Researcher: A phenylalanine lies among glutamines and a valine on the strands of our target, a DUF6188 family protein from Paenibacillus, and a nanobody is designed to cover that surface.

The target sequence is MQRNTSNINFVSVIGQKVNEINRMYPILILDDGHLTIECPWRLRKGNRVIVGQPETKIEDKKDKAFLEFEEALVGNTIKDIIHYEDISDLSVAFDGDVYLDLFHDSSWYEGWQLQGPGSFFVVSTPGGGYSHWKED

The starting nanobody is QVQLQESGGGLVQAGGSLRLSCKASGITVSEAMSTWYRQAPGKERELVALIDFDGNSMTVDSVKGRFTISRDNVQNTVYLEMNNLKPEDTAVYYCNAGVLSERKLYWGQGTQVTVSS

Computed backbone of the complex, before any changes:
């Protein structure tokens, strides 16, 4: 079943490298920008789940979970981004057949924020909508 | 009209401290995600610190423990407190603010920080 994708132009973010990860939400720190994740997520290689957000909520598993997350993503490069406009799920493809899926799940909170080069800024808004700033 | 104005930069000896301010007008910083970036001559702009819509903050590893971002909602100002400064911190520092209701990302003009050895 095909989902509708938005018309957001992600060209300026494609090619960005993940320089470091802050575990707070987590936050991916890019060459020029960031992806802040305040919603459920999973990391895949192909169609196999490597690690997901639930593992980071379990005290004796969280360090290993974050290490797996960091090992797959730090130094990796964004190859594509798919934004599903129906509820603002986001799928970010990286080198090595690695994918990060974000699931907007809140009627009260933002789900994710993506800042890129220039004035690029996209936010998934409460309820599953989104706001984006176009390059001037 | 929205404006972000940085101040507090200058020349300081290594090991010293500075506090940068990003005063906002035309928007409310409590409703924004705010970020400090820096750009050294001949280098790409790099993220230093951010404070999210909920007021939670982070700094990148290269300045962790030395820099702190904070927000004063009464003064409508975002701060970057910089301690134990090093020559490699020399750069122009820029703040930005992203406001959902405005659908815009606003940038300041930058303030120069120069750390002498």
């Amino acid at each position: 079943m095909q989902r509708n994708t938005s018309n957001i132009n992600f060209v300026s973010v494609i090619g960005q490298k993940v320089n470091e990860i802050n575990r707070m939400y987590p936050i991916l720190i890019l060459d020029d920008g960031h992806l802040t994740i305040e919603c459920p997520w999973r990391l895949r290689k192909g169609n196999r789940v490597i690690v997901g957000q639930p593992e980071t909520k379990i005290e004796d598993k969280k360090d290993k979970a974050f290490l797996e997350f960091e090992e797959a993503l730090v130094g990796n490069t964004i190859k594509d981004i798919i934004h599903y406009e129906d509820i603002s799920d986001l799928s970010v493809a990286f080198d090595g057949d690695v994918y990060l899926d974000l699931f907007h799940d809140s009627s009260w909170y933002e789900g994710w924020q993506l800042q890129g080069p220039g004035s690029f800024f996209v936010v998934s808004t409460p309820g599953g909508g989104y706001s984006h700033w176009k390059e001037d | 009209q929205v404006q972000l104005q940085e101040s507090g930069g200058g020349l300081v000896q290594a090991g010293g401290s500075l506090r940068l301010s990003c005063k906002a007008s035309g928007i409310t910083v409590s409703e924004a995600m705010s970020t400090w970036y820096r750009q050294a001559p001949g280098k790409e702009r790099e993220l230093v610190a951010l404070i999210d819509f909920d007021g939670n903050s982070m700094t990148v590893d290269s300045v962790k423990g030395r820099f702190t971002i904070s927000r004063d909602n009464v003064q409508n100002t975002v701060y970057l407190e910089m301690n134990n400064l090093k020559p490699e911190d020399t750069a122009v520092y820029y703040c930005n603010a992203g406001v959902l209701s405005e659908r815009k990302l606003y940038w300041g003009q930058g303030t120069q920080v120069t750390v002498s050895s």

How do they meet?

Modeller: Every structure and effect here comes from computational prediction, not measurement. Numbering is sequential along each chain, with no antibody scheme. That phenylalanine, target Phe121, meets binder Met33 in CDR1 and Leu105 in CDR3. The binder's CDR2 and neighbouring framework cover target Tyr25, Ile27, Ile29 and His34.

Researcher: Is there any binding penalty from isoleucine in place of the binder's Leu105?

Modeller: Yes, a large predicted penalty. Leucine rests against target Gln115, Ser119 and Phe121, whereas the variant cannot be placed reliably. Isoleucine branches closer to the backbone, which may fit poorly among its present neighbours. The starting design remains our baseline.

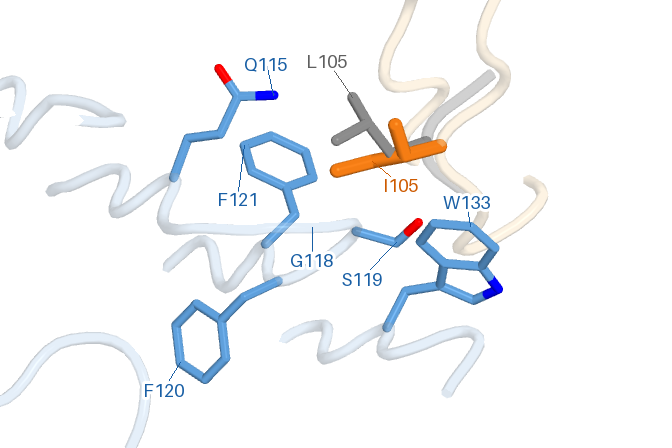
Isoleucine in place of Leu105, with the old side chain gray, the new one orange and target residues, including Gln115, Ser119 and Phe121, blue. Here and below, any dashes link polar atoms that lie close in one sampled model; only those that persist from model to model count as bonds in the text.

Researcher: In CDR2, is glutamate in place of Asp52, with proline in place of Phe53, harmful or helpful?

Modeller: Very harmful, by prediction. Asp52 hydrogen-bonds to target Tyr25, and Phe53 lies against target Glu110, Gln113 and Val123. No dependable complex emerges for the variant. A longer acid could misplace the bond, while proline removes the aromatic ring and constrains the loop.

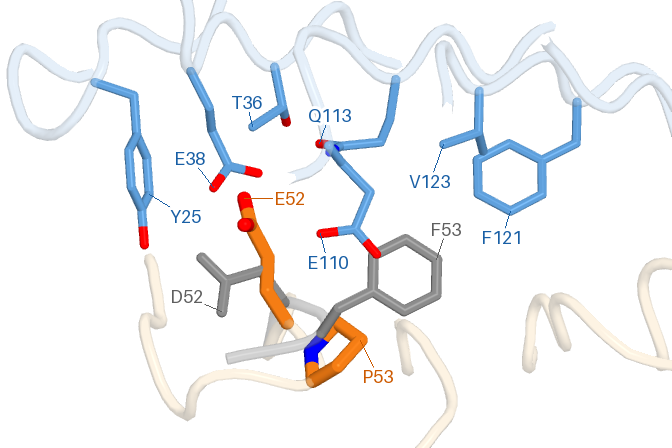
Glutamate in place of Asp52 and proline in place of Phe53, overlaid on the earlier pose near target Tyr25, Glu110 and Gln113.

Researcher: Suppose we had asparagine in place of Phe53 and, in CDR3, leucine in place of Val99 and phenylalanine in place of Leu100. Would it be a poorer binder?

Modeller: Yes, it is expected to be poorer. Asn53 loses the ring's contacts, and position 99 has no stable partner either way. Phe100 keeps target Glu110 but trades Val123 for Thr125 and Pro126. Lost packing may be the cost, though no single substitution can be blamed.

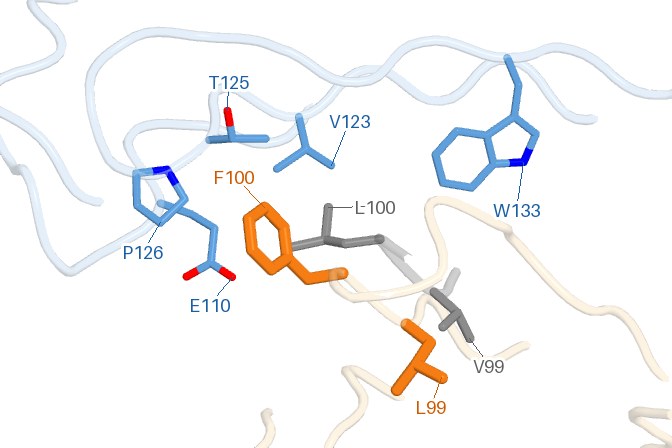
Leucine in place of Val99 and phenylalanine in place of Leu100, near target Glu110, Val123, Thr125 and Pro126.

Researcher: Does tryptophan in place of Met33 do anything to binding?

Modeller: Yes, it weakens predicted binding. Tryptophan keeps methionine's contacts with target His34 and Phe121 but loses Gln113, and binder Phe53 comes away from target Gln113 and Val123. In this setting, the bulky ring seems to disturb nearby packing.

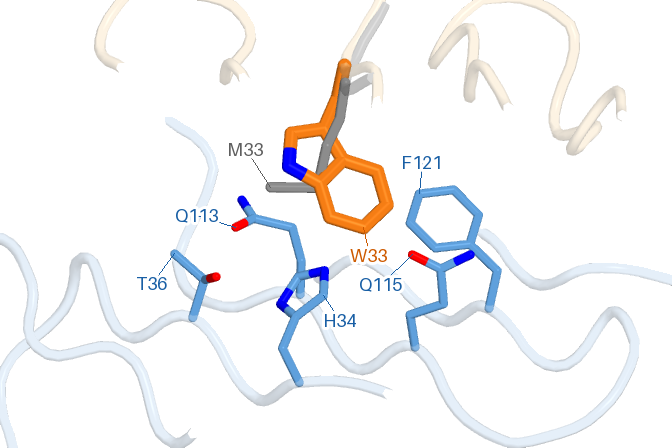
Tryptophan in place of Met33, near target His34, Gln113 and Phe121.

Researcher: How would you categorise glycine in place of Thr59 with arginine in place of Gly98?

Modeller: Strongly affinity-reducing, as modelled. Thr59 in CDR2 only grazes target Asn22, as Gly98 in CDR3 does target Phe121. The variant has no convincing placement. A long, charged side chain may be hard to accommodate beside that ring, but the new glycine could also loosen CDR2.

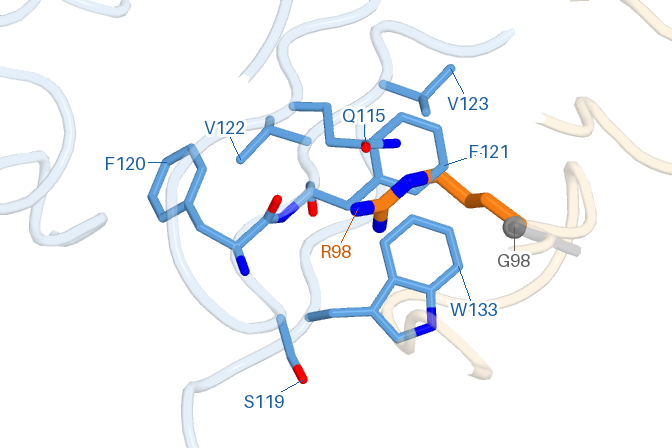
Arginine in place of Gly98, overlaid on the earlier pose near target Gln115, Phe121 and Val123.

Researcher: Any penalty from glycine in place of Thr35, in CDR1?

Modeller: Yes, a penalty is predicted. Threonine only brushes target His34 and Gln115, yet without it the binding arrangement becomes uncertain. Such light contacts don't explain the loss.

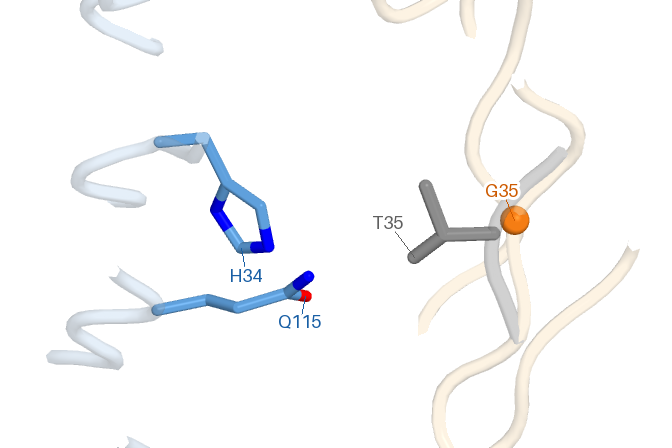
Glycine in place of Thr35, near target His34 and Gln115.

Researcher: Is valine in place of Leu105 harmful or helpful?

Modeller: Harmful to the computed complex. Leucine's contacts with target Gln115, Ser119 and Phe121 give way to an unresolved placement. Valine is shorter and, like isoleucine, branches early, suggesting that hydrophobicity alone is not enough in this baseline.

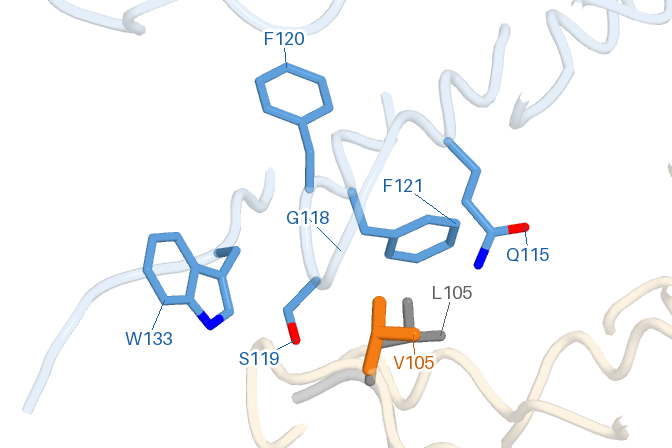
Valine in place of Leu105, near target Gln115, Ser119 and Phe121.

Researcher: Suppose we had leucine in place of Met33, isoleucine in place of Thr35 and tryptophan in place of Gly98. Would binding be poorer?

Modeller: Yes, far poorer in the prediction. The original residues all face the target patch of His34, Gln113, Gln115 and Phe121. The added bulk might overcrowd it, but the variant's position is too uncertain to tell.

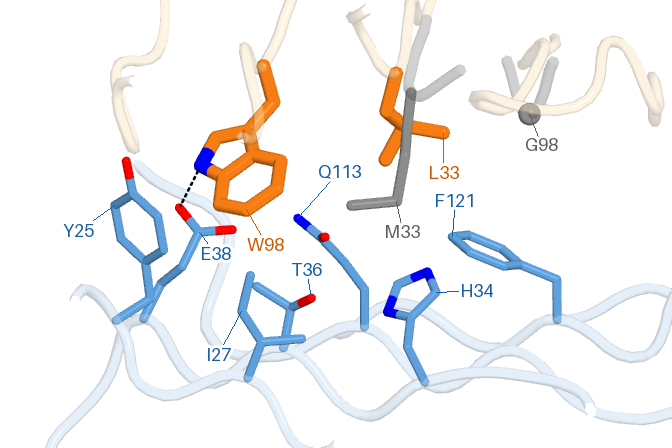
Leucine in place of Met33 and tryptophan in place of Gly98, near target His34, Gln113 and Phe121.

Researcher: Does binding change with glutamine in place of Met33, glutamine in place of Asn96 and glutamate in place of Lys104?

Modeller: Yes, modelled binding weakens sharply. In the baseline's CDR3, Asn96 skims target Gln115 and Lys104 leans on target Trp133. The variant yields no trustworthy contacts. Greater polarity at 33, beside target Phe121, or charge reversal at 104 could each contribute.

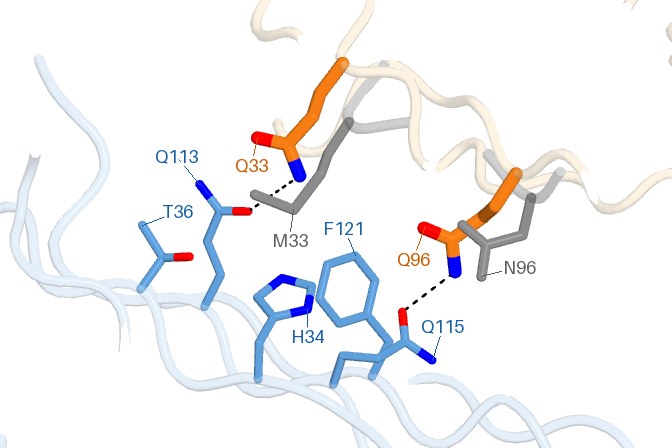
Glutamine in place of both Met33 and Asn96, near target His34, Gln115 and Phe121.

Researcher: Categorise glutamate in place of Asp54 with phenylalanine in place of Leu105.

Modeller: Predicted to be strongly affinity-reducing. Asp54 in CDR2 sits near target Glu38 and Glu110, and glutamate retains that like charge. Phenylalanine may be too large for leucine's space beside target Phe121. Without a reliable complex, both explanations are tentative.

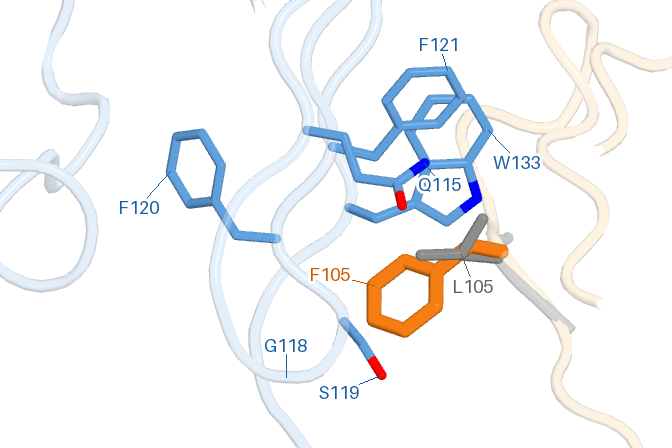
Phenylalanine in place of Leu105, overlaid on the earlier pose near target Gln115, Ser119 and Phe121.

Researcher: Any penalty from glycine in place of Ser57, in CDR2?

Modeller: None; it's a predicted bonus. Either residue just grazes target Met24, and binder Leu100 loses its contact with target Glu110, so the contacts don't explain the gain. Glycine may let the backbone sit more comfortably. This variant becomes the baseline.

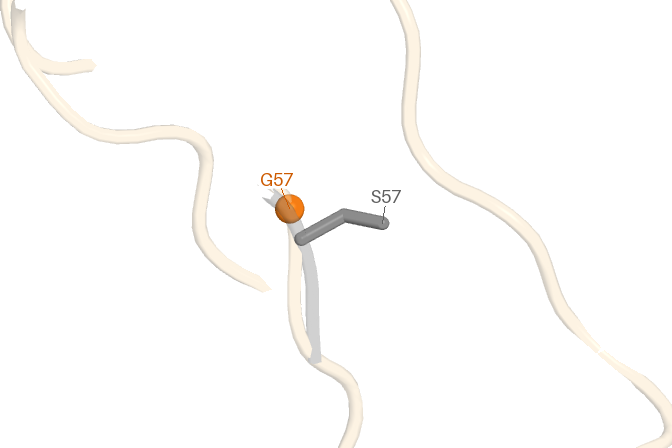
Glycine in place of Ser57, with no target residue close enough to be drawn.

Researcher: Take tryptophan in place of Met33, leucine in place of Gly98 and isoleucine in place of Leu105 together. Harmful or helpful?

Modeller: Helpful, the prediction says. Leu98 presses on target Phe121, which glycine hardly reaches. Position 33 exchanges target Phe121 for Thr36, keeping His34 and Gln113, while Ile105 retains target Ser119 and Phe121. Binder Arg103 gains hydrogen bonds to the backbone of target His132 and Lys134, although binder Tyr37 and Arg45 lose theirs to target Gln115 and Gly118.

Trp33 and Ile105 each hurt alone in the starting design, so their value seems to depend on their surroundings. Leu98 may complete the packing, but no variant isolates it. All three join Gly57 in the baseline.

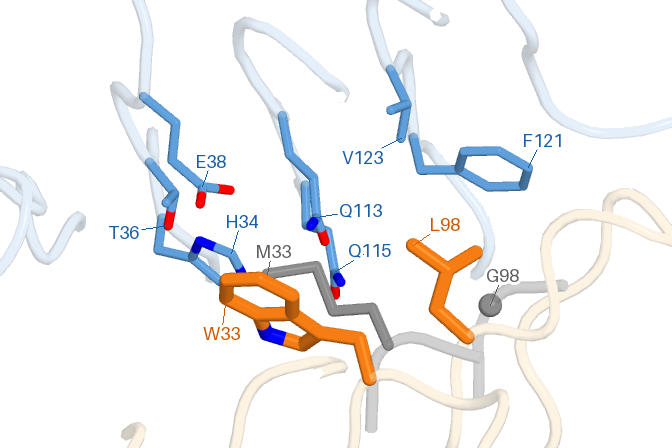
Tryptophan in place of Met33 and leucine in place of Gly98, near target His34, Thr36, Gln113 and Phe121.

Researcher: Suppose we now had histidine in place of Leu98 and leucine in place of Ile105. A poorer binder?

Modeller: Yes, a much poorer one is expected. Both baseline residues touch target Phe121, and the variant finds no settled position. Since leucine at 105 is tolerated in earlier baselines, the more polar histidine is the likelier cause, though that is an inference.

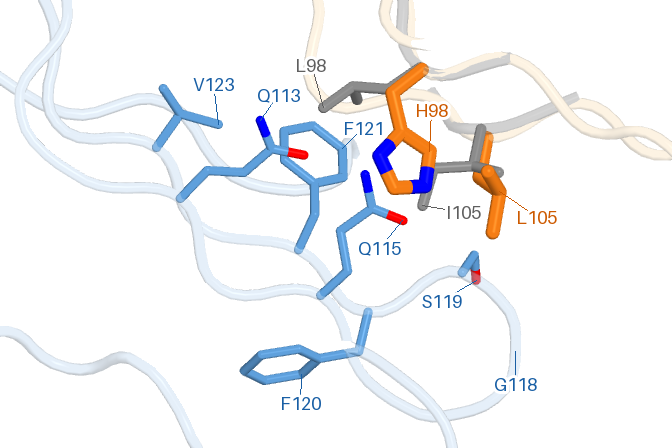
Histidine in place of Leu98 and leucine in place of Ile105, overlaid on the earlier pose near target Gln115, Ser119 and Phe121.

Researcher: Does arginine in place of both Phe53 and Lys104 do anything to binding?

Modeller: Yes, it strengthens computed binding. In this baseline, Phe53 only brushes target Glu110 and Gln113, and Lys104 scarcely reaches target Phe121. Arg53 forms a salt bridge with target Glu110, and Arg104 another with target Asp136. Binder Trp33 also trades target His34 and Thr36 for Glu110. Pairing charges plausibly outweighs the lost packing, and both arginines enter the baseline.

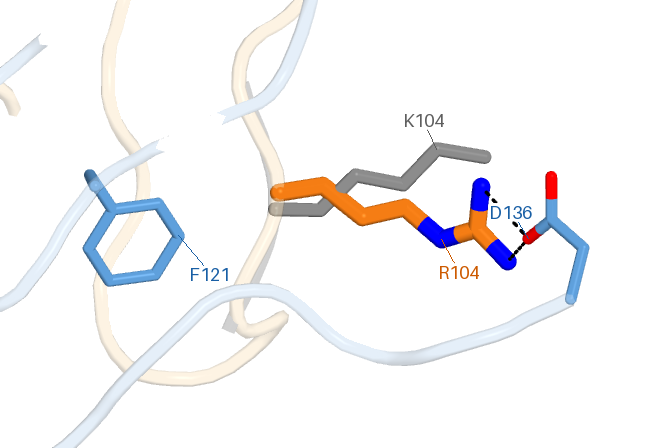
Arginine in place of Lys104, near target Phe121 and Asp136.

Researcher: Categorise valine in place of Trp33, glutamate in place of Asn96 and arginine in place of Leu98.

Modeller: Severely affinity-reducing, by prediction. Trp33 lies against target Glu110 and Gln113, Leu98 covers target Gln113, Gln115 and Phe121, and Asn96 skims that same Gln115. The variant cannot be positioned with confidence. Shrinking one side chain and introducing two charges probably disrupts this packed centre.

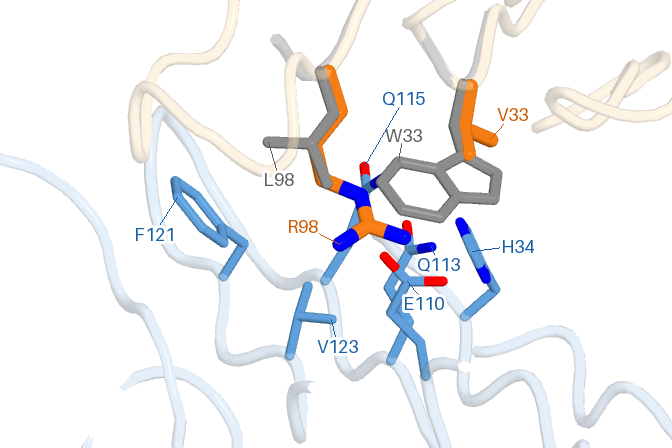
Valine in place of Trp33 and arginine in place of Leu98, overlaid on the earlier pose near target Glu110, Gln113 and Phe121.

Researcher: Any penalty from phenylalanine in place of Ile105?

Modeller: Yes, a heavy computed penalty. The ring keeps target Phe121 and reaches Trp133 but gives up Gln115 and Ser119. Binder Trp33 changes partners, while binder Leu98 loses target Gln113 and binder Leu47 loses target Ile29. The extra bulk appears to shift the wider interface.

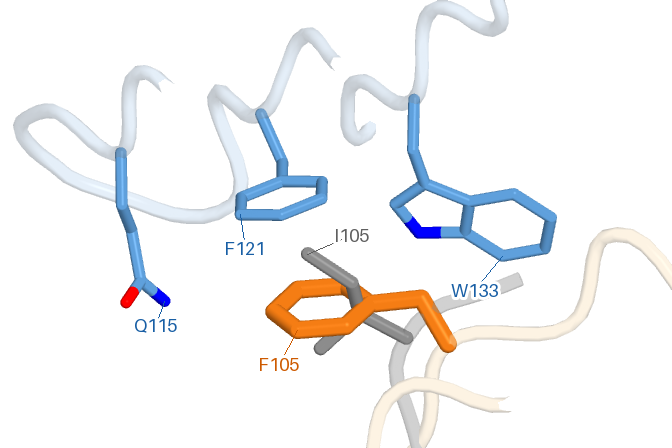
Phenylalanine in place of Ile105, with the old binder overlaid on the new pose near target Gln115, Phe121 and Trp133.

Researcher: Are valine in place of Asp52, aspartate in place of Glu102 and glutamine in place of Arg103 harmful or helpful together?

Modeller: Harmful, as modelled. Val52 touches target Tyr25 but cannot make aspartate's hydrogen bond. In CDR3, position 102 still grazes target Lys134, and Gln103 preserves the bonds to the backbone of target His132 and Lys134. The missing Tyr25 bond is a plausible cause, though losing the charge at 103 may matter too. The baseline stands.

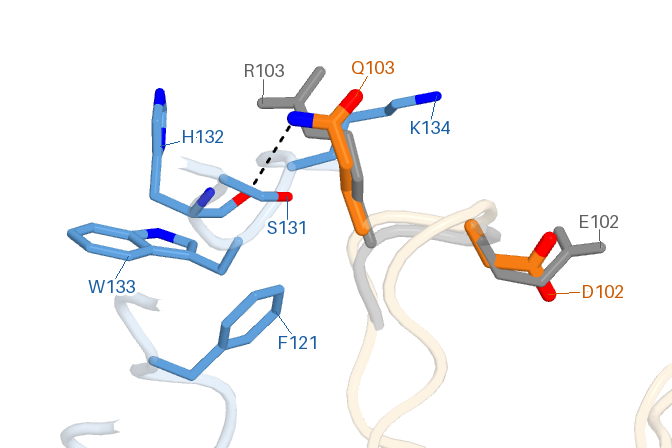
Aspartate in place of Glu102 and glutamine in place of Arg103, near target His132 and Lys134.

Researcher: Which design is best overall?

Modeller: The one carrying Trp33, Arg53, Gly57, Leu98, Arg104 and Ile105. It is predicted to bind far better than the start, with a confidently modelled interface.

Its sequence is QVQLQESGGGLVQAGGSLRLSCKASGITVSEAWSTWYRQAPGKERELVALIDRDGNGMTVDSVKGRFTISRDNVQNTVYLEMNNLKPEDTAVYYCNALVLSERRIYWGQGTQVTVSS

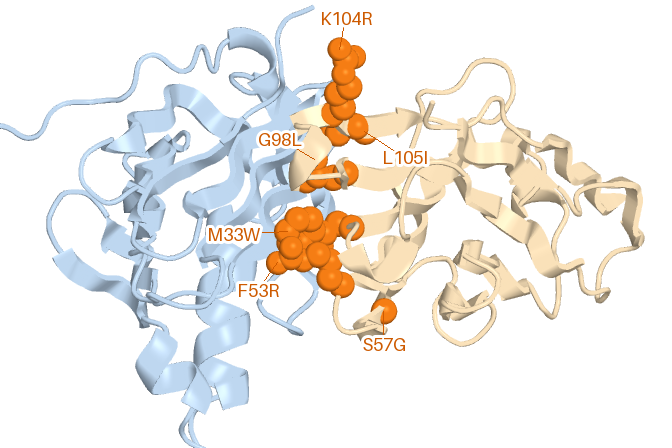
The whole final complex, with the target pale blue, the binder pale orange and side chains that differ from the start as orange spheres.

Researcher: So what does this target want from a binder?

Modeller: The predictions favor a fitted hydrophobic centre over target Gln113, Gln115 and Phe121, supplied as a set by binder Trp33, Leu98 and Ile105. Around it, they favor arginines at 53 and 104 facing target Glu110 and Asp136, a hydrogen-bond acceptor at 52 for target Tyr25, and glycine at 57. Binder residue 103 bonds to the target's backbone as either arginine or glutamine. Binder Leu47, Leu50 and Met58 cover the patch around target Ile27 and Ile29, though no variant tests them.

The predictions disfavor phenylalanine at 105 and glycine at 35. They also disfavor combinations that put arginine, histidine or tryptophan at 98, or proline or asparagine at 53. Judge the central positions together, because a side chain that lowers predicted binding alone can belong to a better combination.